Recognition of a bacterial Lrp/AsnC family regulator by a helical minibinder

The surface covered by the binder is made of a helix, the β-strands beside it and their adjoining loops. It belongs to a bacterial transcriptional regulator of the Lrp/AsnC family, and a 78-residue minibinder meets it with two helices.

Target sequence: MAIMFKGETMKACAYILISVSVGKARQVFESLGKLPEVKQVDAISGPYDIIVRIEAFDFSVIGALVLDKIQAIEGVVDTITCHVIPMEN

Starting binder sequence: SEEKRRLERRLRRLRIIIRILKILARRVHYRIEELEAAGGGYEEEIAFLKRVLRILRRLAQDAIDYQGEVQIQLVNAP

In silico complex, binder last:
Amino acid sequence: MAIMFKGETMKACAYILISVSVGKARQVFESLGKLPEVKQVDAISGPYDIIVRIEAFDFSVIGALVLDKIQAIEGVVDTITCHVIPMEN
Amino acid sequence: SEEKRRLERRLRRLRIIIRILKILARRVHYRIEELEAAGGGYEEEIAFLKRVLRILRRLAQDAIDYQGEVQIQLVNAP
């Protein structure tokens, strides 16, 4: 027995916090905006420089996107993936 | 419950592991930048460190993905 959500596309979602090298923030921001899986890009204050919202099939697909596409961008120093945990029924 | 406490302990351990891997990865990243700035002669060491960085980042990301799975289990635990 499998429980399926009818009428909705089931996607995993994550927010990625990104720190960048000095002088690279605009360059990285623009590169992130070109990725189709990235649904929102914001430059932010605090210990990280950029936050993005990613949607993909599941957590492991999001992890692969982070490793293969986001961390590959010149100027990205570090990322923290914050997977969205469903709290609503 | 015992299941909930077990999951909470696992989450605490995962947070520590992830933090350590991220610290190590950041140090490797800046070492690569340092060697690249030195203007040549370090190509083999840079290549080695890039492989190490990729491994550390993969381990950290796998742990983060697993952490997400554990957090879902915790939310659903009785």
């Amino acid at each position: 027995m499998a429980i399926m959500f009818k009428g909705e596309t089931m996607k995993a979602c994550a927010y990625i916090l990104i720190s960048v090298s000095v002088g690279k923030a605009r360059q990285v921001f623009e590169s992130l905006g070109k990725l189709p899986e990235v649904k929102q890009v914001d430059a932010i204050s605090g210990p990280y420089d950029i936050i993005v919202r990613i949607e993909a099939f599941d957590f492991s697909v999001i992890g692969a996107l982070v490793l293969d596409k986001i961390q590959a961008i010149e100027g990205v120093v570090d990322t923290i993936t914050c997977h969205v945990i469903p709290m609503e029924n | 419950s015992e299941e909930k406490r077990r999951l909470e302990r696992r989450l605490r351990r995962l947070r520590i592991i992830i933090r350590i891997l991220k610290i190590l990865a950041r140090r490797v990243h800046y070492r690569i930048e340092e060697l690249e700035a030195a203007g040549g002669g370090y190509e083999e060491e840079i290549a080695f460190l890039k492989r190490v960085l990729r491994i550390l980042r993969r381990l950290a990301q796998d742990a983060i993905d697993y952490q997400g799975e554990v957090q879902i289990q915790l939310v659903n635990a009785p």

The target's helix presents F59, G63, V66 and L67, followed by a loop bearing Q71. A strand runs from V77 through D78 and T81 to H83, leading into a loop with I85, P86 and M87. The binder's first helix lies by target V77 and D78, while its second extends from target Q71 to M87.

All structures and binding effects described here are computed by a model, not measured. Each candidate carries one substitution in the binder and is compared with the parent sequence, the best design up to that point.

1. G68F places an aromatic ring on the second helix, where the glycine only grazes target F59 and I85. The substitution is predicted to be neutral and is not kept. F68 packs against target I3, F59, H83 and I85, but binder I72 loses F59 and I85, and binder V75 loses M87. The ring appears to trade one set of hydrophobic contacts for another.

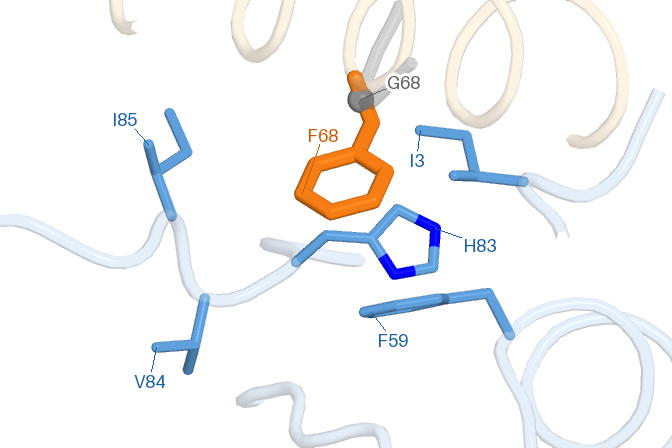
G68F beside target I3, F59, H83 and I85, with the old side chain in gray, the new one in orange and target residues in blue. In every panel, a dashed line is a polar contact in that particular model; some don't hold up in repeat predictions, and the text doesn't count them.

2. K22R alters a first-helix lysine that forms a salt bridge with target D78 and a hydrogen bond to the backbone of T79. Predicted affinity is about the same, so the parent stands. Arginine keeps the salt bridge, hydrogen-bonds to target Y48 and rests on I80, but gives up the backbone bond. These gains and losses may roughly cancel.

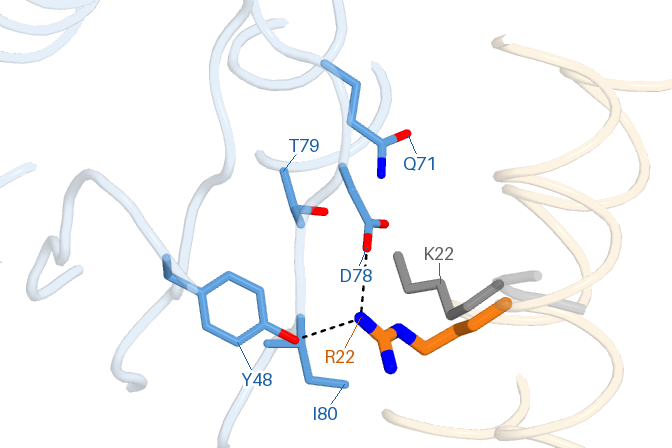
K22R with target Y48, D78, T79 and I80.

3. E69P replaces a second-helix glutamate that makes only glancing contact with target F59. This candidate underperforms in silico and is discarded. The model cannot place it reliably on the target. Proline lacks an amide hydrogen and constrains the backbone, so the likely cause is distortion of a helix that carries much of the interface.

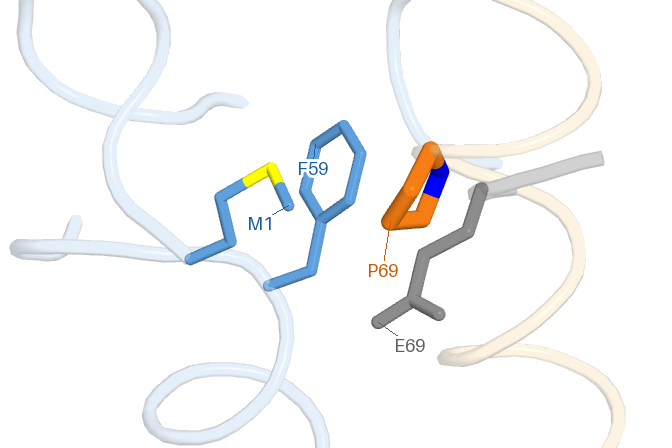
E69P near target M1 and F59.

4. D65F exchanges the second-helix aspartate that hydrogen-bonds to target H83 for a phenylalanine. The result is a far poorer predicted binder, which is rejected. No dependable binding mode emerges. The ring cannot accept the aspartate's hydrogen bond, and its bulk probably crowds the place where the helix approaches the target.

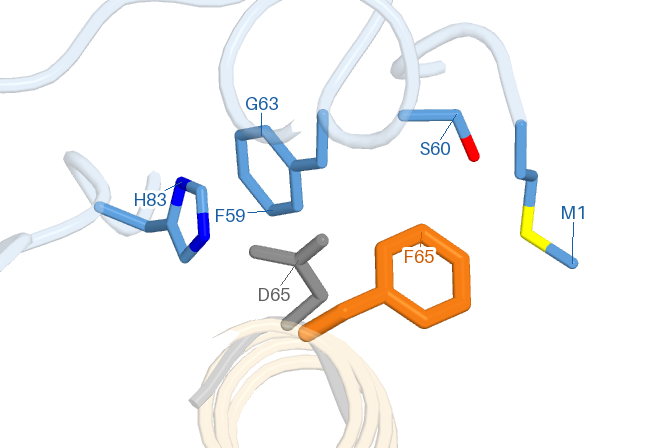
D65F with target F59, S60, G63 and H83.

5. E33S shortens a first-helix residue that just brushes target S21. The effect is predicted to be neutral, and glutamate is retained. Serine makes no lasting contact with the target, which suggests that this peripheral position contributes little in the present parent.

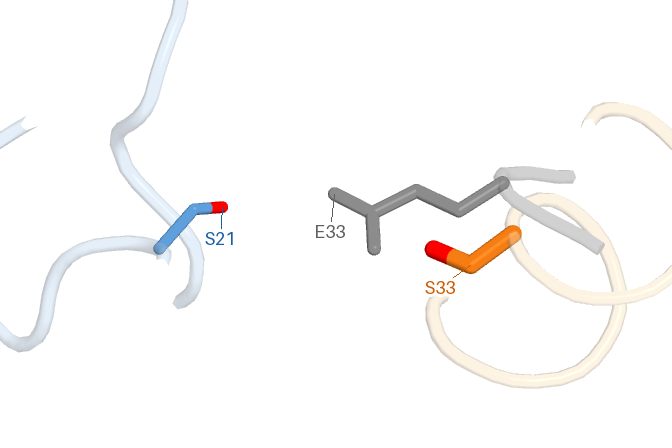
E33S opposite target S21.

6. R57V substitutes a second-helix arginine that lies against target Q71 and hydrogen-bonds to the backbone of V77. The change is predicted to destabilize the complex severely and is dropped. The model finds no convincing arrangement of the two chains. Valine has neither the reach nor the donor groups to engage that backbone, and its β-branched shape also suits a helix less well.

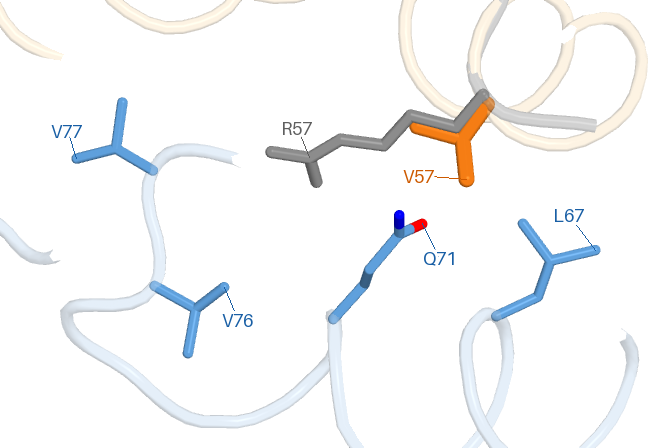
R57V, laid onto the earlier design's pose, with target L67, Q71, V76 and V77.

7. H29Y enlarges a first-helix ring that rests on target V77. The candidate outperforms its parent in silico and becomes the new parent sequence. Tyrosine packs against both V76 and V77 of the target and hydrogen-bonds to S21, while binder R57 gains a bond to the V76 backbone. The phenol seems well matched to a site that offers a hydroxyl partner beside a nonpolar patch.

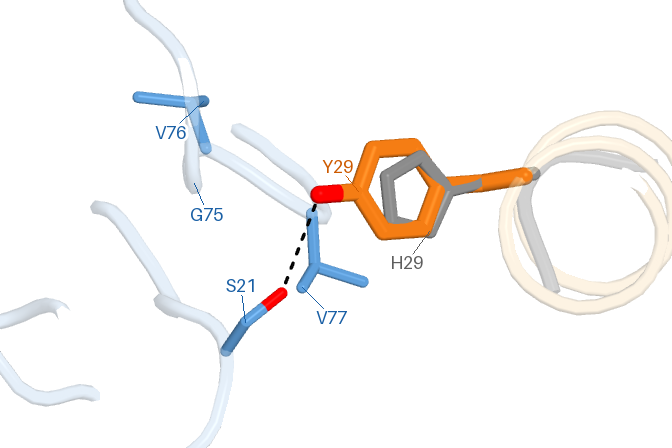
H29Y with target S21, G75, V76 and V77.

8. K22I puts a branched hydrocarbon in place of the lysine, which in this parent pairs with target D78, bonds to the T79 backbone and lies on I80. Predicted affinity falls, and the substitution is not adopted. Isoleucine preserves only the contact with I80. Packing alone is apparently insufficient here without a polar tip that can reach the strand.

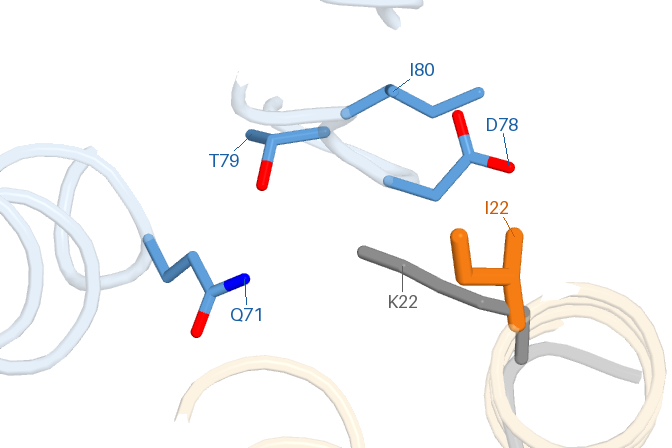
K22I with target D78, T79 and I80.

9. D65E adds a methylene to the aspartate that hydrogen-bonds to target H83. The substitution is predicted to be deleterious, and aspartate stays. Glutamate lies against target F59 and S60 and no longer bonds to the histidine. Since the charge is unchanged, the placement of the carboxylate is probably what matters. Phenylalanine, also larger and unable to supply this bond, fits the same reading.

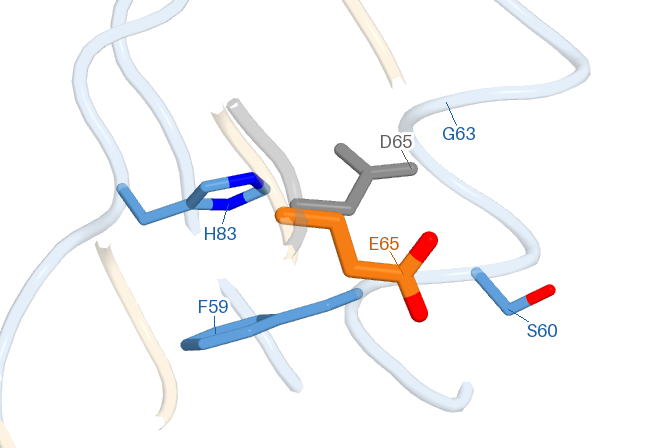
D65E with target F59, S60 and H83.

10. R57W introduces an indole where arginine now contacts target Q71 and bonds to the backbones of both V76 and V77. The candidate is a poorer predicted binder and is set aside. Tryptophan still leans on target Q71, but the backbone bonds disappear. Together with the valine result, this suggests that size can preserve some packing but cannot replace well-placed guanidinium donors.

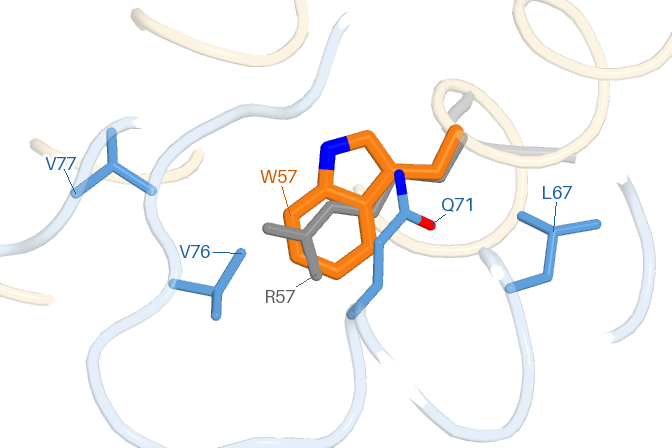
R57W with target L67, Q71, V76 and V77.

11. I72M changes a second-helix residue that packs against target M1, F59, I85 and P86. The candidate performs on a par with the parent in silico, so isoleucine remains. Methionine keeps F59, I85 and P86 and loses only M1. This nonpolar patch seems to accept either a branched or a flexible aliphatic side chain.

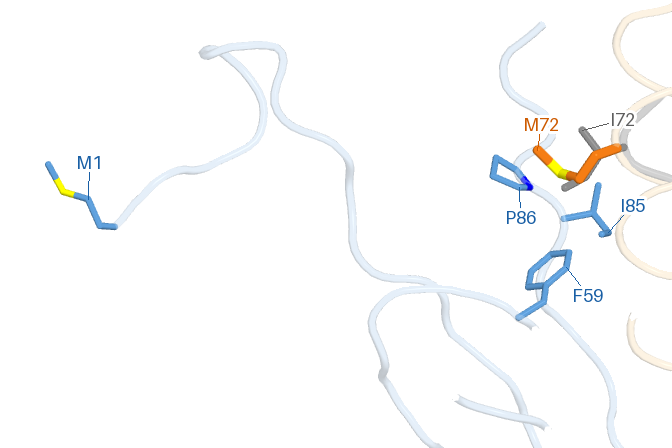
I72M with target M1, F59, I85 and P86.

12. Q61W replaces a second-helix glutamine that nestles against target G63, V66 and L67 and hydrogen-bonds to T81. Predicted affinity falls sharply, and the candidate goes no further. Its position on the target is left uncertain. Glycine 63 lets the binder come close to the target's helix, and the space there probably fits a slender amide but not a rigid indole.

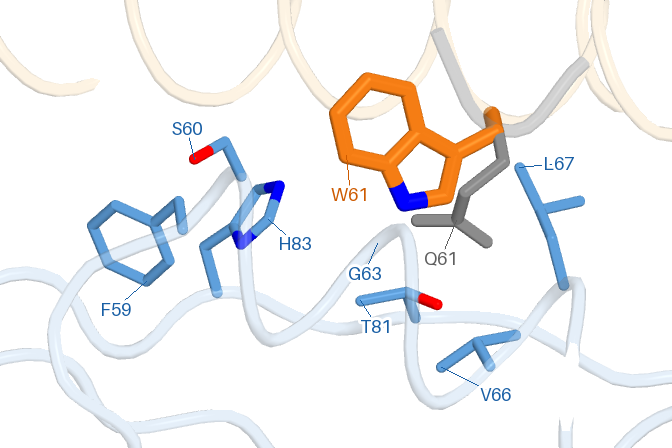
Q61W with target G63, V66, L67 and T81.

13. Q71K puts a positive charge on binder Q71, which sits late in the second helix against target I85. The substitution is predicted to destabilize the complex and is not carried forward. Lysine touches I85 just as glutamine does, so the contacts do not explain the loss. A charge beside a nonpolar residue may be unfavorable, but that is conjecture.

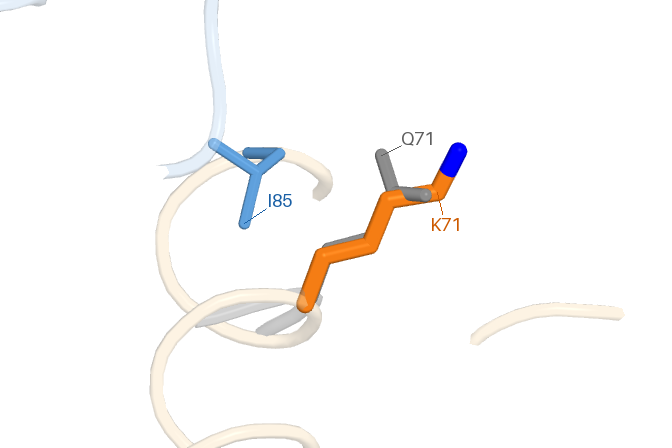
Binder Q71K beside target I85.

14. R26K exchanges one base for another on the first helix. The arginine, paired with target D78 in the starting design, rests on V77 in the current parent. Predicted affinity shows no clear change, and arginine is kept. Lysine only skims V77, implying that this packing adds little.

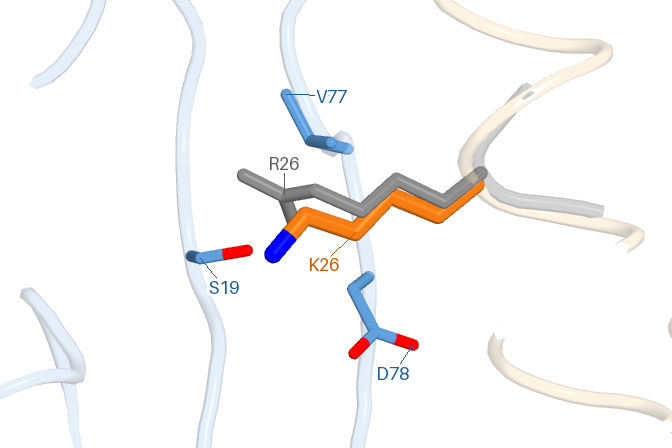
R26K with target S19, V77 and D78.

15. K22R is now made in the parent containing Y29, where the lysine engages target D78, the T79 backbone and I80. Here the substitution is predicted to be beneficial, and it enters the parent sequence. Arginine bonds to target Y48 in place of T79 while keeping D78 and I80, and binder I64 gains contact with I80. The arginine's own contacts match those in the neutral candidate 2, so they do not account for the difference. Y29 may subtly change how the binder is seated.

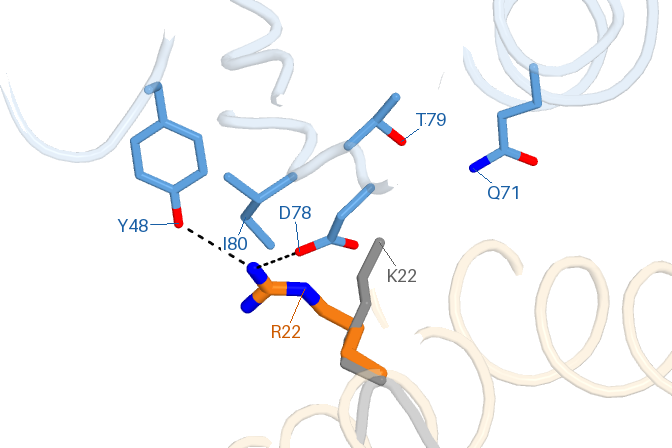
K22R with target Y48, Q71, D78, T79 and I80.

16. I64E places a carboxylate on the second helix, where isoleucine packs against target I80 and T81. Predicted affinity rises, and this candidate becomes the parent. Glutamate stays against T81 and hydrogen-bonds to both its side chain and its backbone. Binder R22 meanwhile loses its links to target Y48 and D78. Satisfying the strand's polar groups at T81 apparently outweighs that loss and the forfeited packing on I80.

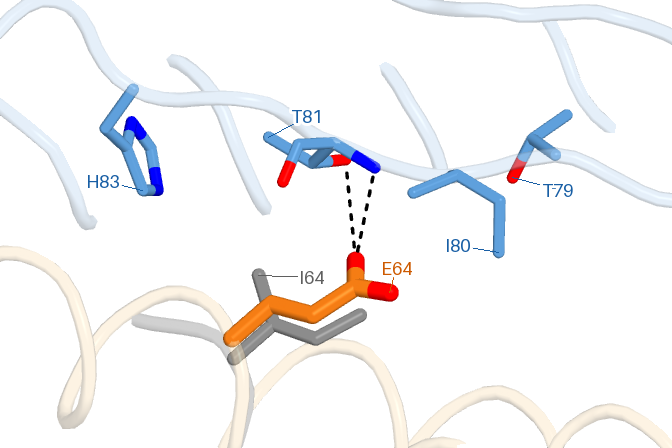
I64E with target T79, I80, T81 and H83.

17. Q61N removes a methylene from the glutamine that contacts target G63, V66 and L67 and bonds to T81. The candidate underperforms in silico, leaving the parent unchanged. Asparagine touches only G63, and binder R22 loses target I80. A new salt bridge between binder R54 and target D68 does not make up the deficit. With tryptophan seemingly too bulky and asparagine too short, glutamine appears to span this site well.

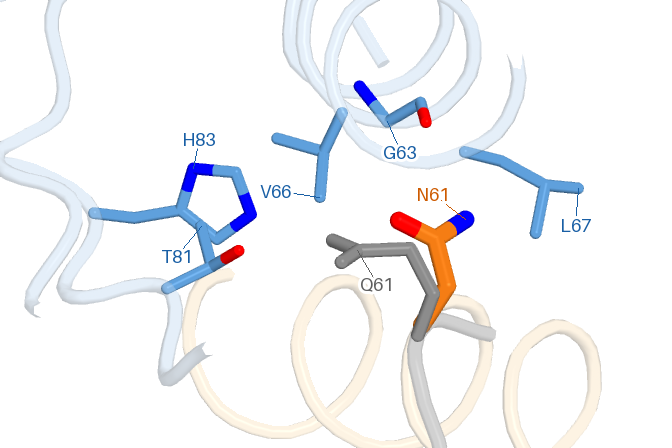
Q61N with target G63, V66, L67 and T81.

18. Y30R replaces a first-helix tyrosine that lies on target V77. The substitution is predicted to be neutral and is not retained. Arginine makes only marginal contact with V77, and binder Y29 loses its hydrogen bond to target S21. Position 30 thus seems tolerant, and the advantage of Y29 may owe more to packing than to that bond.

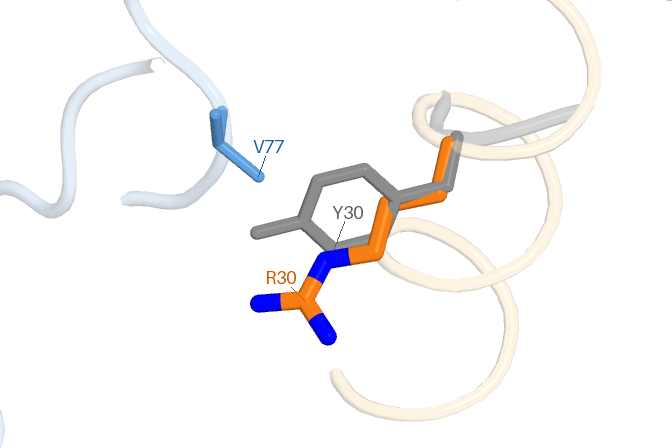
Y30R beside target V77.

The best design overall is candidate 16, which carries H29Y, K22R and I64E. It is a far better predicted binder than the starting design, and its interface is modelled with confidence.

Final binder sequence: SEEKRRLERRLRRLRIIIRILRILARRVYYRIEELEAAGGGYEEEIAFLKRVLRILRRLAQDAEDYQGEVQIQLVNAP

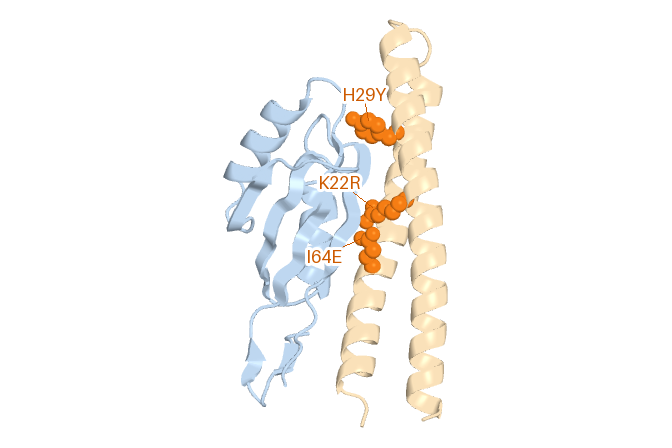
The whole final complex, with the target in pale blue, the binder in pale orange and side chains that differ from the start as orange spheres.

The predictions favor a binder that hydrogen-bonds along the target's strand and packs on the nonpolar surface beside it. The second helix supplies the core. Position 57 calls for arginine to reach the target backbone at V76 and V77. Position 61 calls for glutamine, spanning target G63, V66, L67 and T81. Glutamate at 64 engages target T81, and the shorter aspartate at 65 meets target H83. Farther along, glutamine is preferred to lysine at binder position 71, and either isoleucine or methionine at 72 covers target F59, I85 and P86.

On the first helix, the predictions favor tyrosine at 29 against target V76 and V77, and a long, basic side chain at 22. Arginine is preferred there once Y29 is present, and in the final model it bonds to the target's T79 backbone and packs on I80. Positions 26, 30 and 33 tolerate the substitutions tried, although in the final model R26 and E33 bond to target S19 and S21, respectively.

The changes to avoid, according to the predictions, are bulky rings at 61 and 65, altered side-chain length at those positions, hydrophobic replacements at 22 and 57, and proline within the second helix. Added hydrophobic contact, as at position 68, brings no predicted gain when it displaces packing already in place.